Researcher: The target is dUTP diphosphatase from Mycoplasmopsis synoviae: MNLKEIFLRQKALDEKILQKSNSLRSEKLDSNYRFKLASIALLVELAEFANEIESFKYWKANKKDNSAKIREEFADALHFLVSFANEYKICYNVSTKIISDDINIQLIEILKSVVDFFNDLNKEKLTKAFELILGIYQMLGYTEADLLSDYIKVNEKNLKRLENNY

The starting design is an 81-residue minibinder: GDDEDRFEIEILALLIRLIQVYKRGPNSGDGRAEFRKAARDAMREAGDLRRQFPDVSDEVWRNFLDILRELAQAMLDALKR

Here is the predicted structure of the unmutated complex.
């Protein structure tokens, strides 16, 4: 997938967030700690995404069309993921990886890959997680055009929120 | 087989619930202790699932149990005081 516009928009958002940060003088920021916390935040967004898919809720007779919520939750997760990708200088042409036709197995491997990144912060681990996460979006039948649309909607909401919160 | 598919679904549901407990915990003064208890309960629930699905291979069981442990430990490490 070509994510060039998504990467550019995320970089712009992250620069605005940084400008609003006032932790100037006393900052002995452990960048590993920040990345570890952000990778846990990514896990939280992925769990909300998985919960909207409902593929593991075998007790439901009618699985709802949650497409709008699924797409929104994915875009929330994508903001963290692309922020990491910009930090690690991942190429904006990102491959998709599907390791199973079983969406539940794909989800488990996604969660494992983000935990692996948490435990070993590097470009290779992040790339694997990114490819698997894009893979499930494709498995759900969504396109690159859908992904850009979903990202922009959430990105504009995040920019609005940032401008209003001082 | 069918039992392994159902087992996978139950394990995924367990992982998702544990992550959602973490989301709540960071907002309380006792969040780390609450999550640690939830993680122990999740490990116990996984043991109960093993007994419900006796045909699941030891290799499949150990793989999912390891994922659950690693997830729980990562989230505990993130909750350091």

Where does it sit?

Modeller: Its first and third helices cover a largely hydrophobic, helical face of the target, and the first also reaches the target's loop around Phe56. Every structure and outcome here is computed, with no binding measured.

Researcher: With that design as the baseline, what about glutamate in place of Arg6, valine in place of Ala13 and tyrosine in place of Lys23, all in the first helix?

Modeller: Together they are predicted to destabilize the complex greatly, leaving no reliable pose. In the baseline, Arg6 has no steady partner, Ala13 touches the target's Phe56, and Lys23 forms a salt bridge with its Glu48. Tyrosine cannot supply that charge, but no single substitution can be blamed.

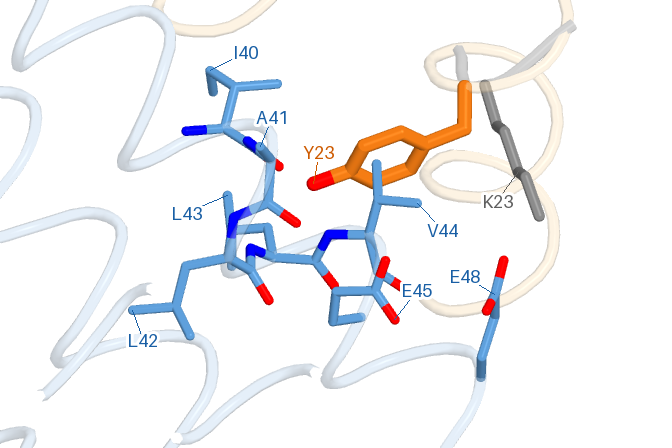
Tyrosine replacing Lys23, laid onto the baseline pose near Val44 and Glu48, with the old side chain gray, the new one orange and target residues blue. In every panel, a dashed line is a polar contact in that particular model; a bond that most other predictions lack is treated as absent in the text.

Researcher: And alanine in place of Leu12, glutamine in place of Leu71 and tyrosine in place of Lys80?

Modeller: That variant scores far below the baseline, with no dependable placement. Leu12 nestles among the target's Phe56, Asn104, Leu107 and Ile108, and Leu71 meets its Leu43 and Val115, while Lys80 has no stable contact. Losing hydrophobic packing on both helices is the likely cause.

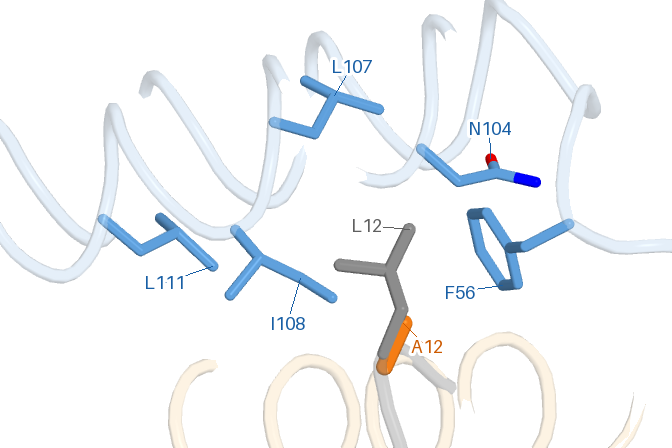
Alanine replacing Leu12, laid onto the baseline pose beside Phe56, Leu107 and Ile108.

Researcher: Aspartate in place of Glu8?

Modeller: The prediction is essentially unchanged. Glu8 rests against the target's Ile105, whereas the shorter aspartate loses that contact and lies near the like-charged Asp102. Neither difference seems important.

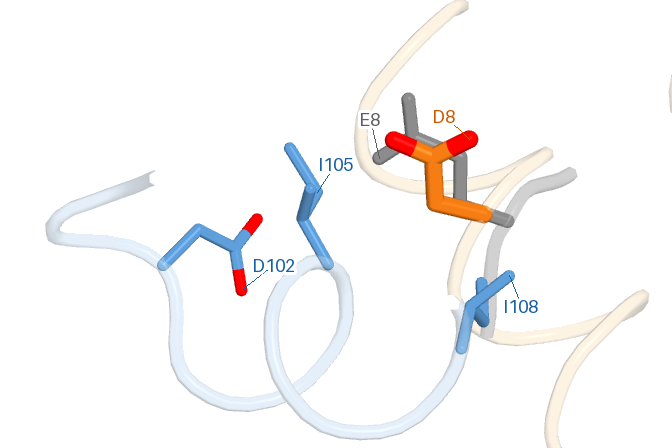
Aspartate replacing Glu8, with Asp102 and Ile105.

Researcher: What does glutamate in place of Met75 do, in the third helix?

Modeller: It is expected to hurt badly, and the binder's position becomes uncertain. Methionine covers the target's Ile40, and a carboxylate there would probably shed water without gaining a partner.

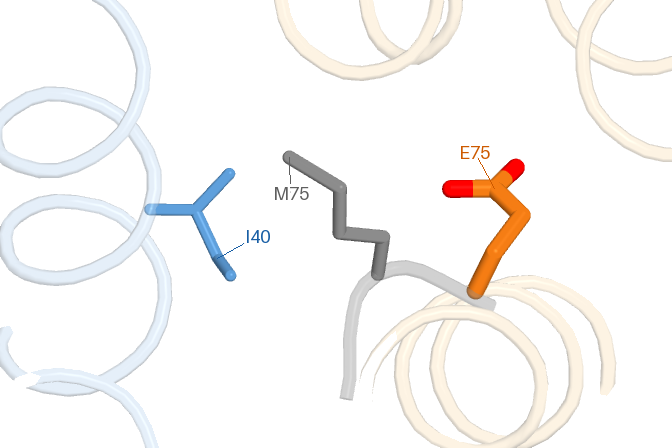
Glutamate replacing Met75, laid onto the baseline pose by Ile40.

Researcher: Tryptophan in place of Tyr22?

Modeller: It scores below the baseline and yields no trustworthy pose. Tyrosine lies across the target's Ile40 and Val44, where the larger ring system may not fit.

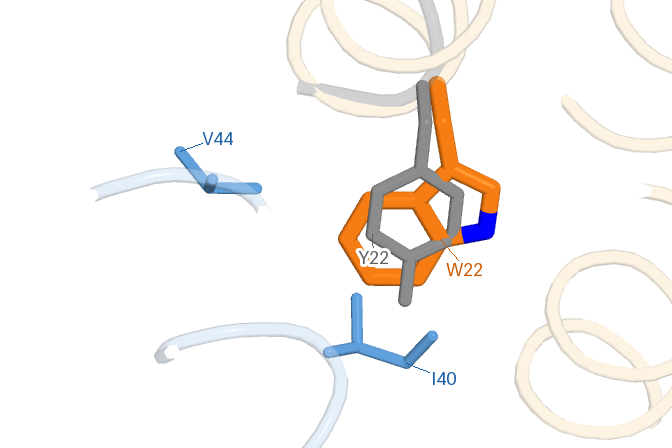
Tryptophan replacing Tyr22, with Ile40 and Val44.

Researcher: How about alanine in place of Ile9, aspartate in place of Glu10 and arginine in place of Gln20?

Modeller: These are predicted to stabilize the complex greatly, so this variant becomes the baseline. Ala9 keeps isoleucine's contact with the target's Phe56 and adds its Tyr58. Asp10 packs against Tyr58, which glutamate only grazed, and the binder's Arg6 now joins in. Arg20 trades a faint touch on the target's Asn51 for a salt bridge with Glu48. Smaller side chains may let the helix settle against the loop, though the credit cannot be divided.

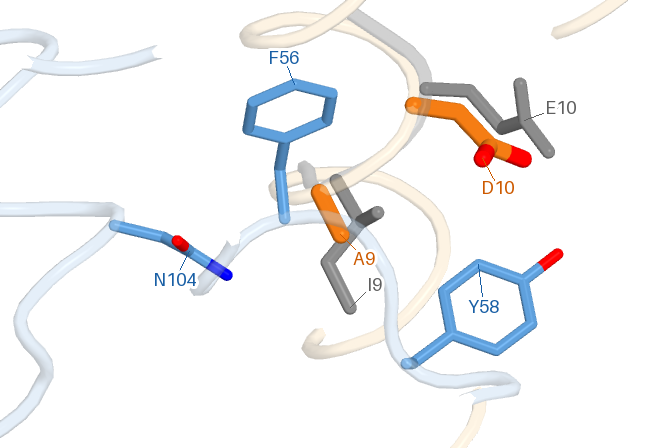
Alanine replacing Ile9 and aspartate replacing Glu10, with Phe56 and Tyr58.

Researcher: Phenylalanine in place of Ala74?

Modeller: That is expected to hurt. The ring keeps alanine's contact with the target's Phe118 and reaches its Ser39 and Leu43, but the binder's Arg6 loses Tyr58 and its Asp77 loses Phe118. The bulky ring may shift the whole binder.

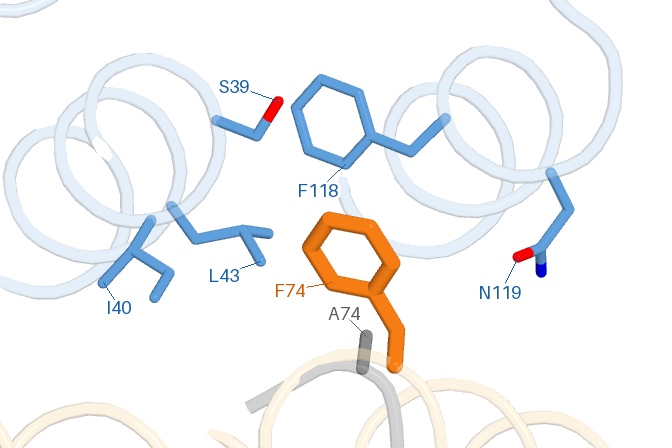
Phenylalanine replacing Ala74, with Ser39, Leu43 and Phe118.

Researcher: Tyrosine in place of Ala9, leucine in place of Ile16 and valine in place of Ile19?

Modeller: The variant falls far below the baseline, without a credible pose. Ala9 sits against the target's Phe56 and Tyr58, Ile16 against Ala50 and Phe56, and Ile19 against Val44, Ala47 and Leu111. Tyrosine could crowd the loop, while the other substitutions could loosen the fit.

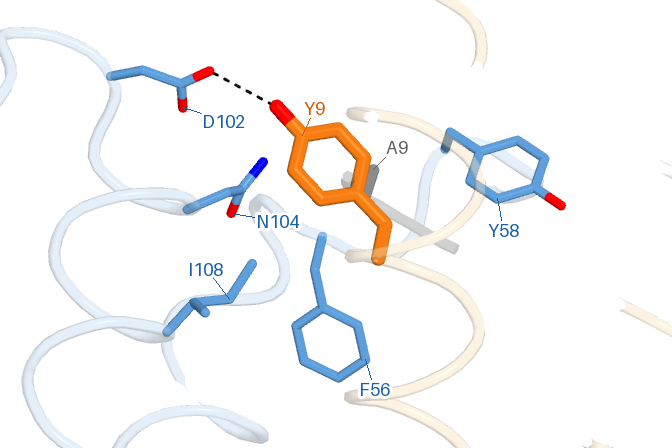
Tyrosine replacing Ala9, with Phe56, Tyr58 and Asn104.

Researcher: Isoleucine in place of Ala74?

Modeller: It scores level with the baseline, which stays. Isoleucine adds the target's Ile40 and Val115 to Phe118, and the binder's Arg20 and Glu70 gain packing too. However, its Met75 and Ala78 leave Ile40 and its Asp77 leaves Phe118, so gains and losses apparently cancel.

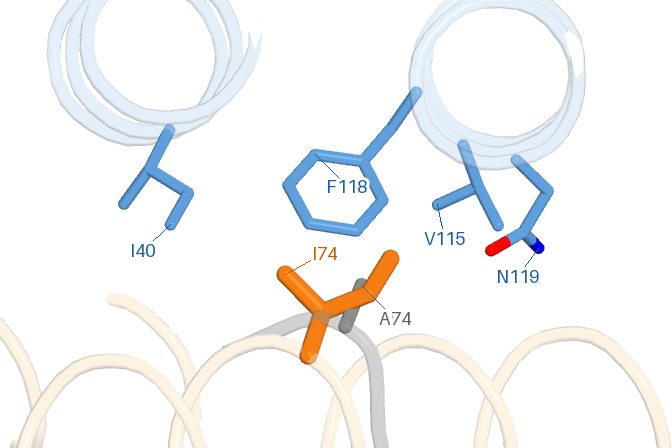
Isoleucine replacing Ala74, with Ile40, Val115 and Phe118.

Researcher: What about leucine in place of Glu8, phenylalanine in place of Leu12 and asparagine in place of Arg20?

Modeller: Severe destabilization is predicted, and no clear pose emerges. Phenylalanine may overfill Leu12's niche between the target's Phe56 and Ile108. The variant also alters the side chain beside the target's Ile105 and removes the charge paired with its Glu48, so the cause is unresolved.

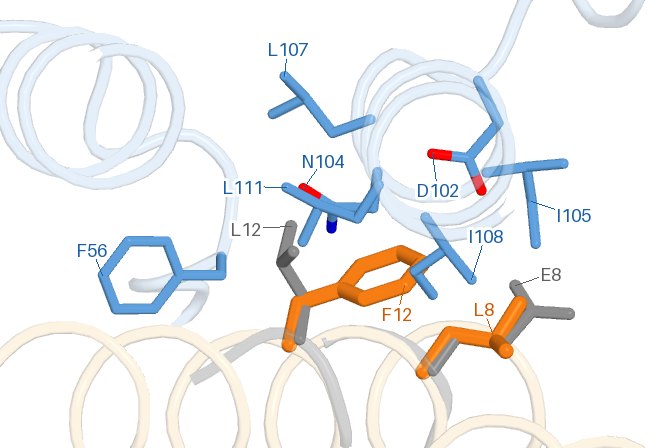
Phenylalanine replacing Leu12 and leucine replacing Glu8, laid onto the baseline pose near Phe56, Ile105 and Ile108.

Researcher: Alanine in place of Glu8, lysine in place of Arg20 and threonine in place of Ile67?

Modeller: They are expected to make little difference. Ala8 removes a like charge near the target's Asp102 but only brushes Ile105. Lys20 gives up the Glu48 salt bridge and skims Asn51, while Thr67 meets the target's Lys112 as isoleucine does. These positions look forgiving, although effects could offset.

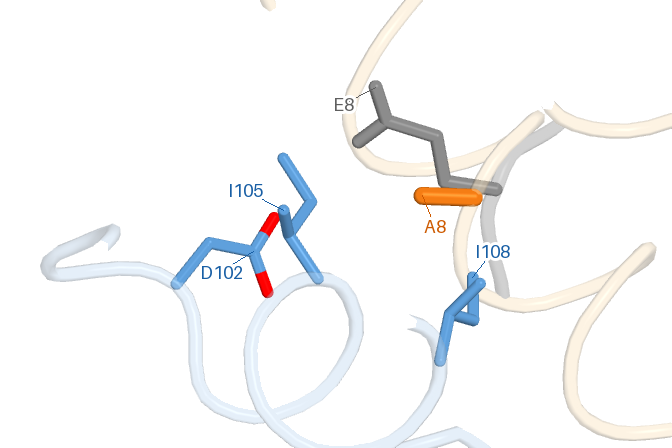
Alanine replacing Glu8, with Asp102, Ile105 and Ile108.

Researcher: Serine in place of Leu71?

Modeller: It is expected to hurt severely. Leucine presses against the target's Val115, which serine hardly reaches. The binder's Ile19 also loses Leu111 and its Ala78 loses Ile40, suggesting that this leucine supports the packing of both helices.

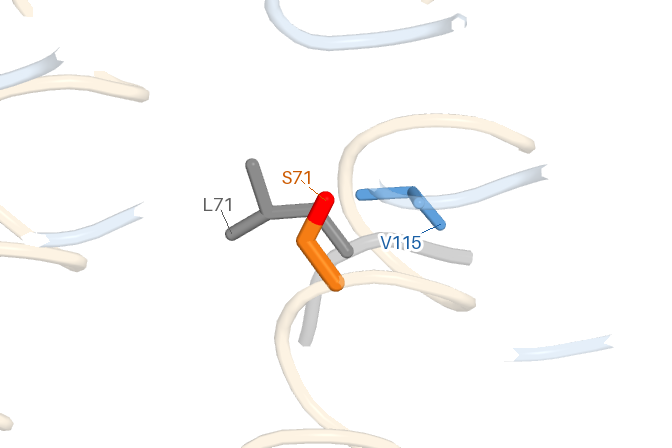
Serine replacing Leu71, with Val115.

Researcher: Arginine in place of Phe64?

Modeller: This scores above the baseline and replaces it. Arginine retains phenylalanine's contact with the target's Ile108 and adds a salt bridge to its Glu109, while the binder's Glu8 no longer sits near Asp102. A long aliphatic stem with a charged tip seems suited to this border between hydrophobic and acidic surface.

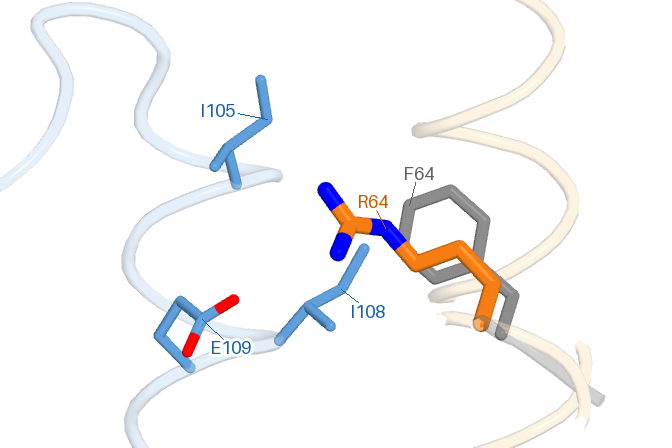
Arginine replacing Phe64, with Ile108 and Glu109.

Researcher: Arginine in place of Ala9, glutamate in place of Leu15 and arginine in place of Glu70?

Modeller: The combination is predicted to destabilize the complex sharply, with no convincing pose. Arg9 may crowd the target's Phe56 and Tyr58, and Glu15 brings charge where leucine covers its Ile108 and Leu111. Reversing Glu70 removes a like charge near the target's Asp116 but sacrifices a salt bridge with Lys112. Any of these could contribute.

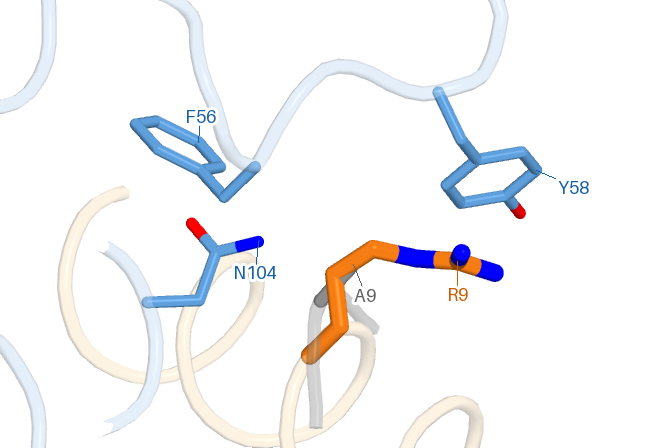
Arginine replacing Ala9, with Phe56 and Tyr58.

Researcher: Leucine in place of Ala13?

Modeller: It scores about the same, so alanine stays. Leucine keeps the target's Phe56 and also reaches Trp59. There appears to be room, but the extra contact brings no predicted benefit.

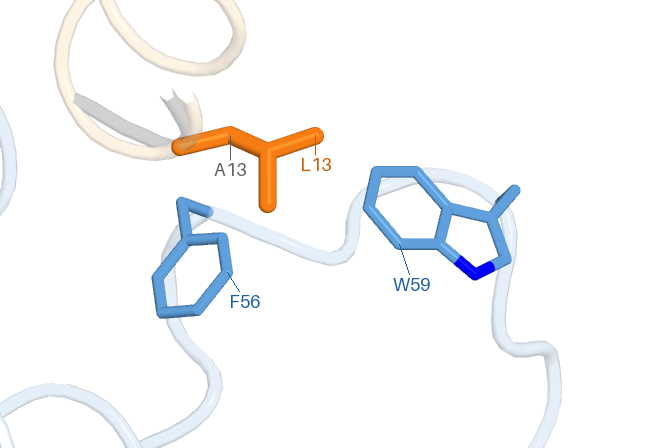
Leucine replacing Ala13, with Phe56 and Trp59.

Researcher: And lysine in place of Arg20 by itself?

Modeller: It is expected neither to help nor to hurt, and arginine is retained. Lysine swaps the salt bridge with the target's Glu48 for a hydrogen bond to its Asn51, so that bridge appears replaceable.

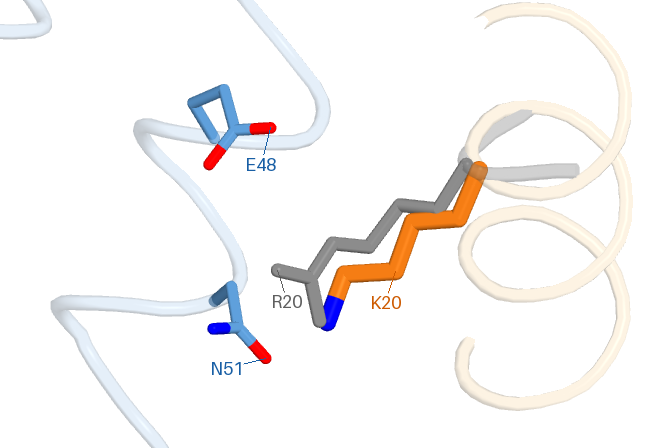
Lysine replacing Arg20, with Glu48 and Asn51.

Researcher: Which design is best overall?

Modeller: The one carrying Ala9, Asp10, Arg20 and Arg64, which scores far above the start and has a confidently predicted interface: GDDEDRFEADILALLIRLIRVYKRGPNSGDGRAEFRKAARDAMREAGDLRRQFPDVSDEVWRNRLDILRELAQAMLDALKR

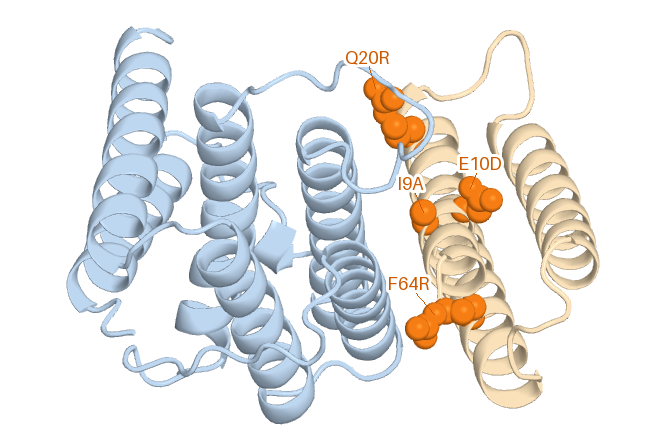
The whole final complex, with the target pale blue, the binder pale orange and side chains differing from the start as orange spheres.

Researcher: So what does this target want from a binder?

Modeller: The predictions favor a continuous hydrophobic face. Single substitutions argue for Leu71 against the target's Val115, Met75 against Ile40, and Tyr22 across Ile40 and Val44. The binder's Leu12, Leu15, Ile16 and Ile19 complete that face, though they change only in combinations.

Beside the target's Phe56 and Tyr58, the favored arrangement is a small Ala9 with Asp10, which hydrogen-bonds to Tyr58 in the final model, again on combined evidence. Positive side chains suit the acidic edges: Arg64 by the target's Glu109, and arginine or lysine at binder position 20 near Glu48 and Asn51. Binder positions 8, 13 and 67 allow some variation.

The predictions disfavor charged or small polar residues in the hydrophobic center, tryptophan at binder position 22 and phenylalanine at 74. An added contact is no guarantee of better predicted binding, especially when it displaces others.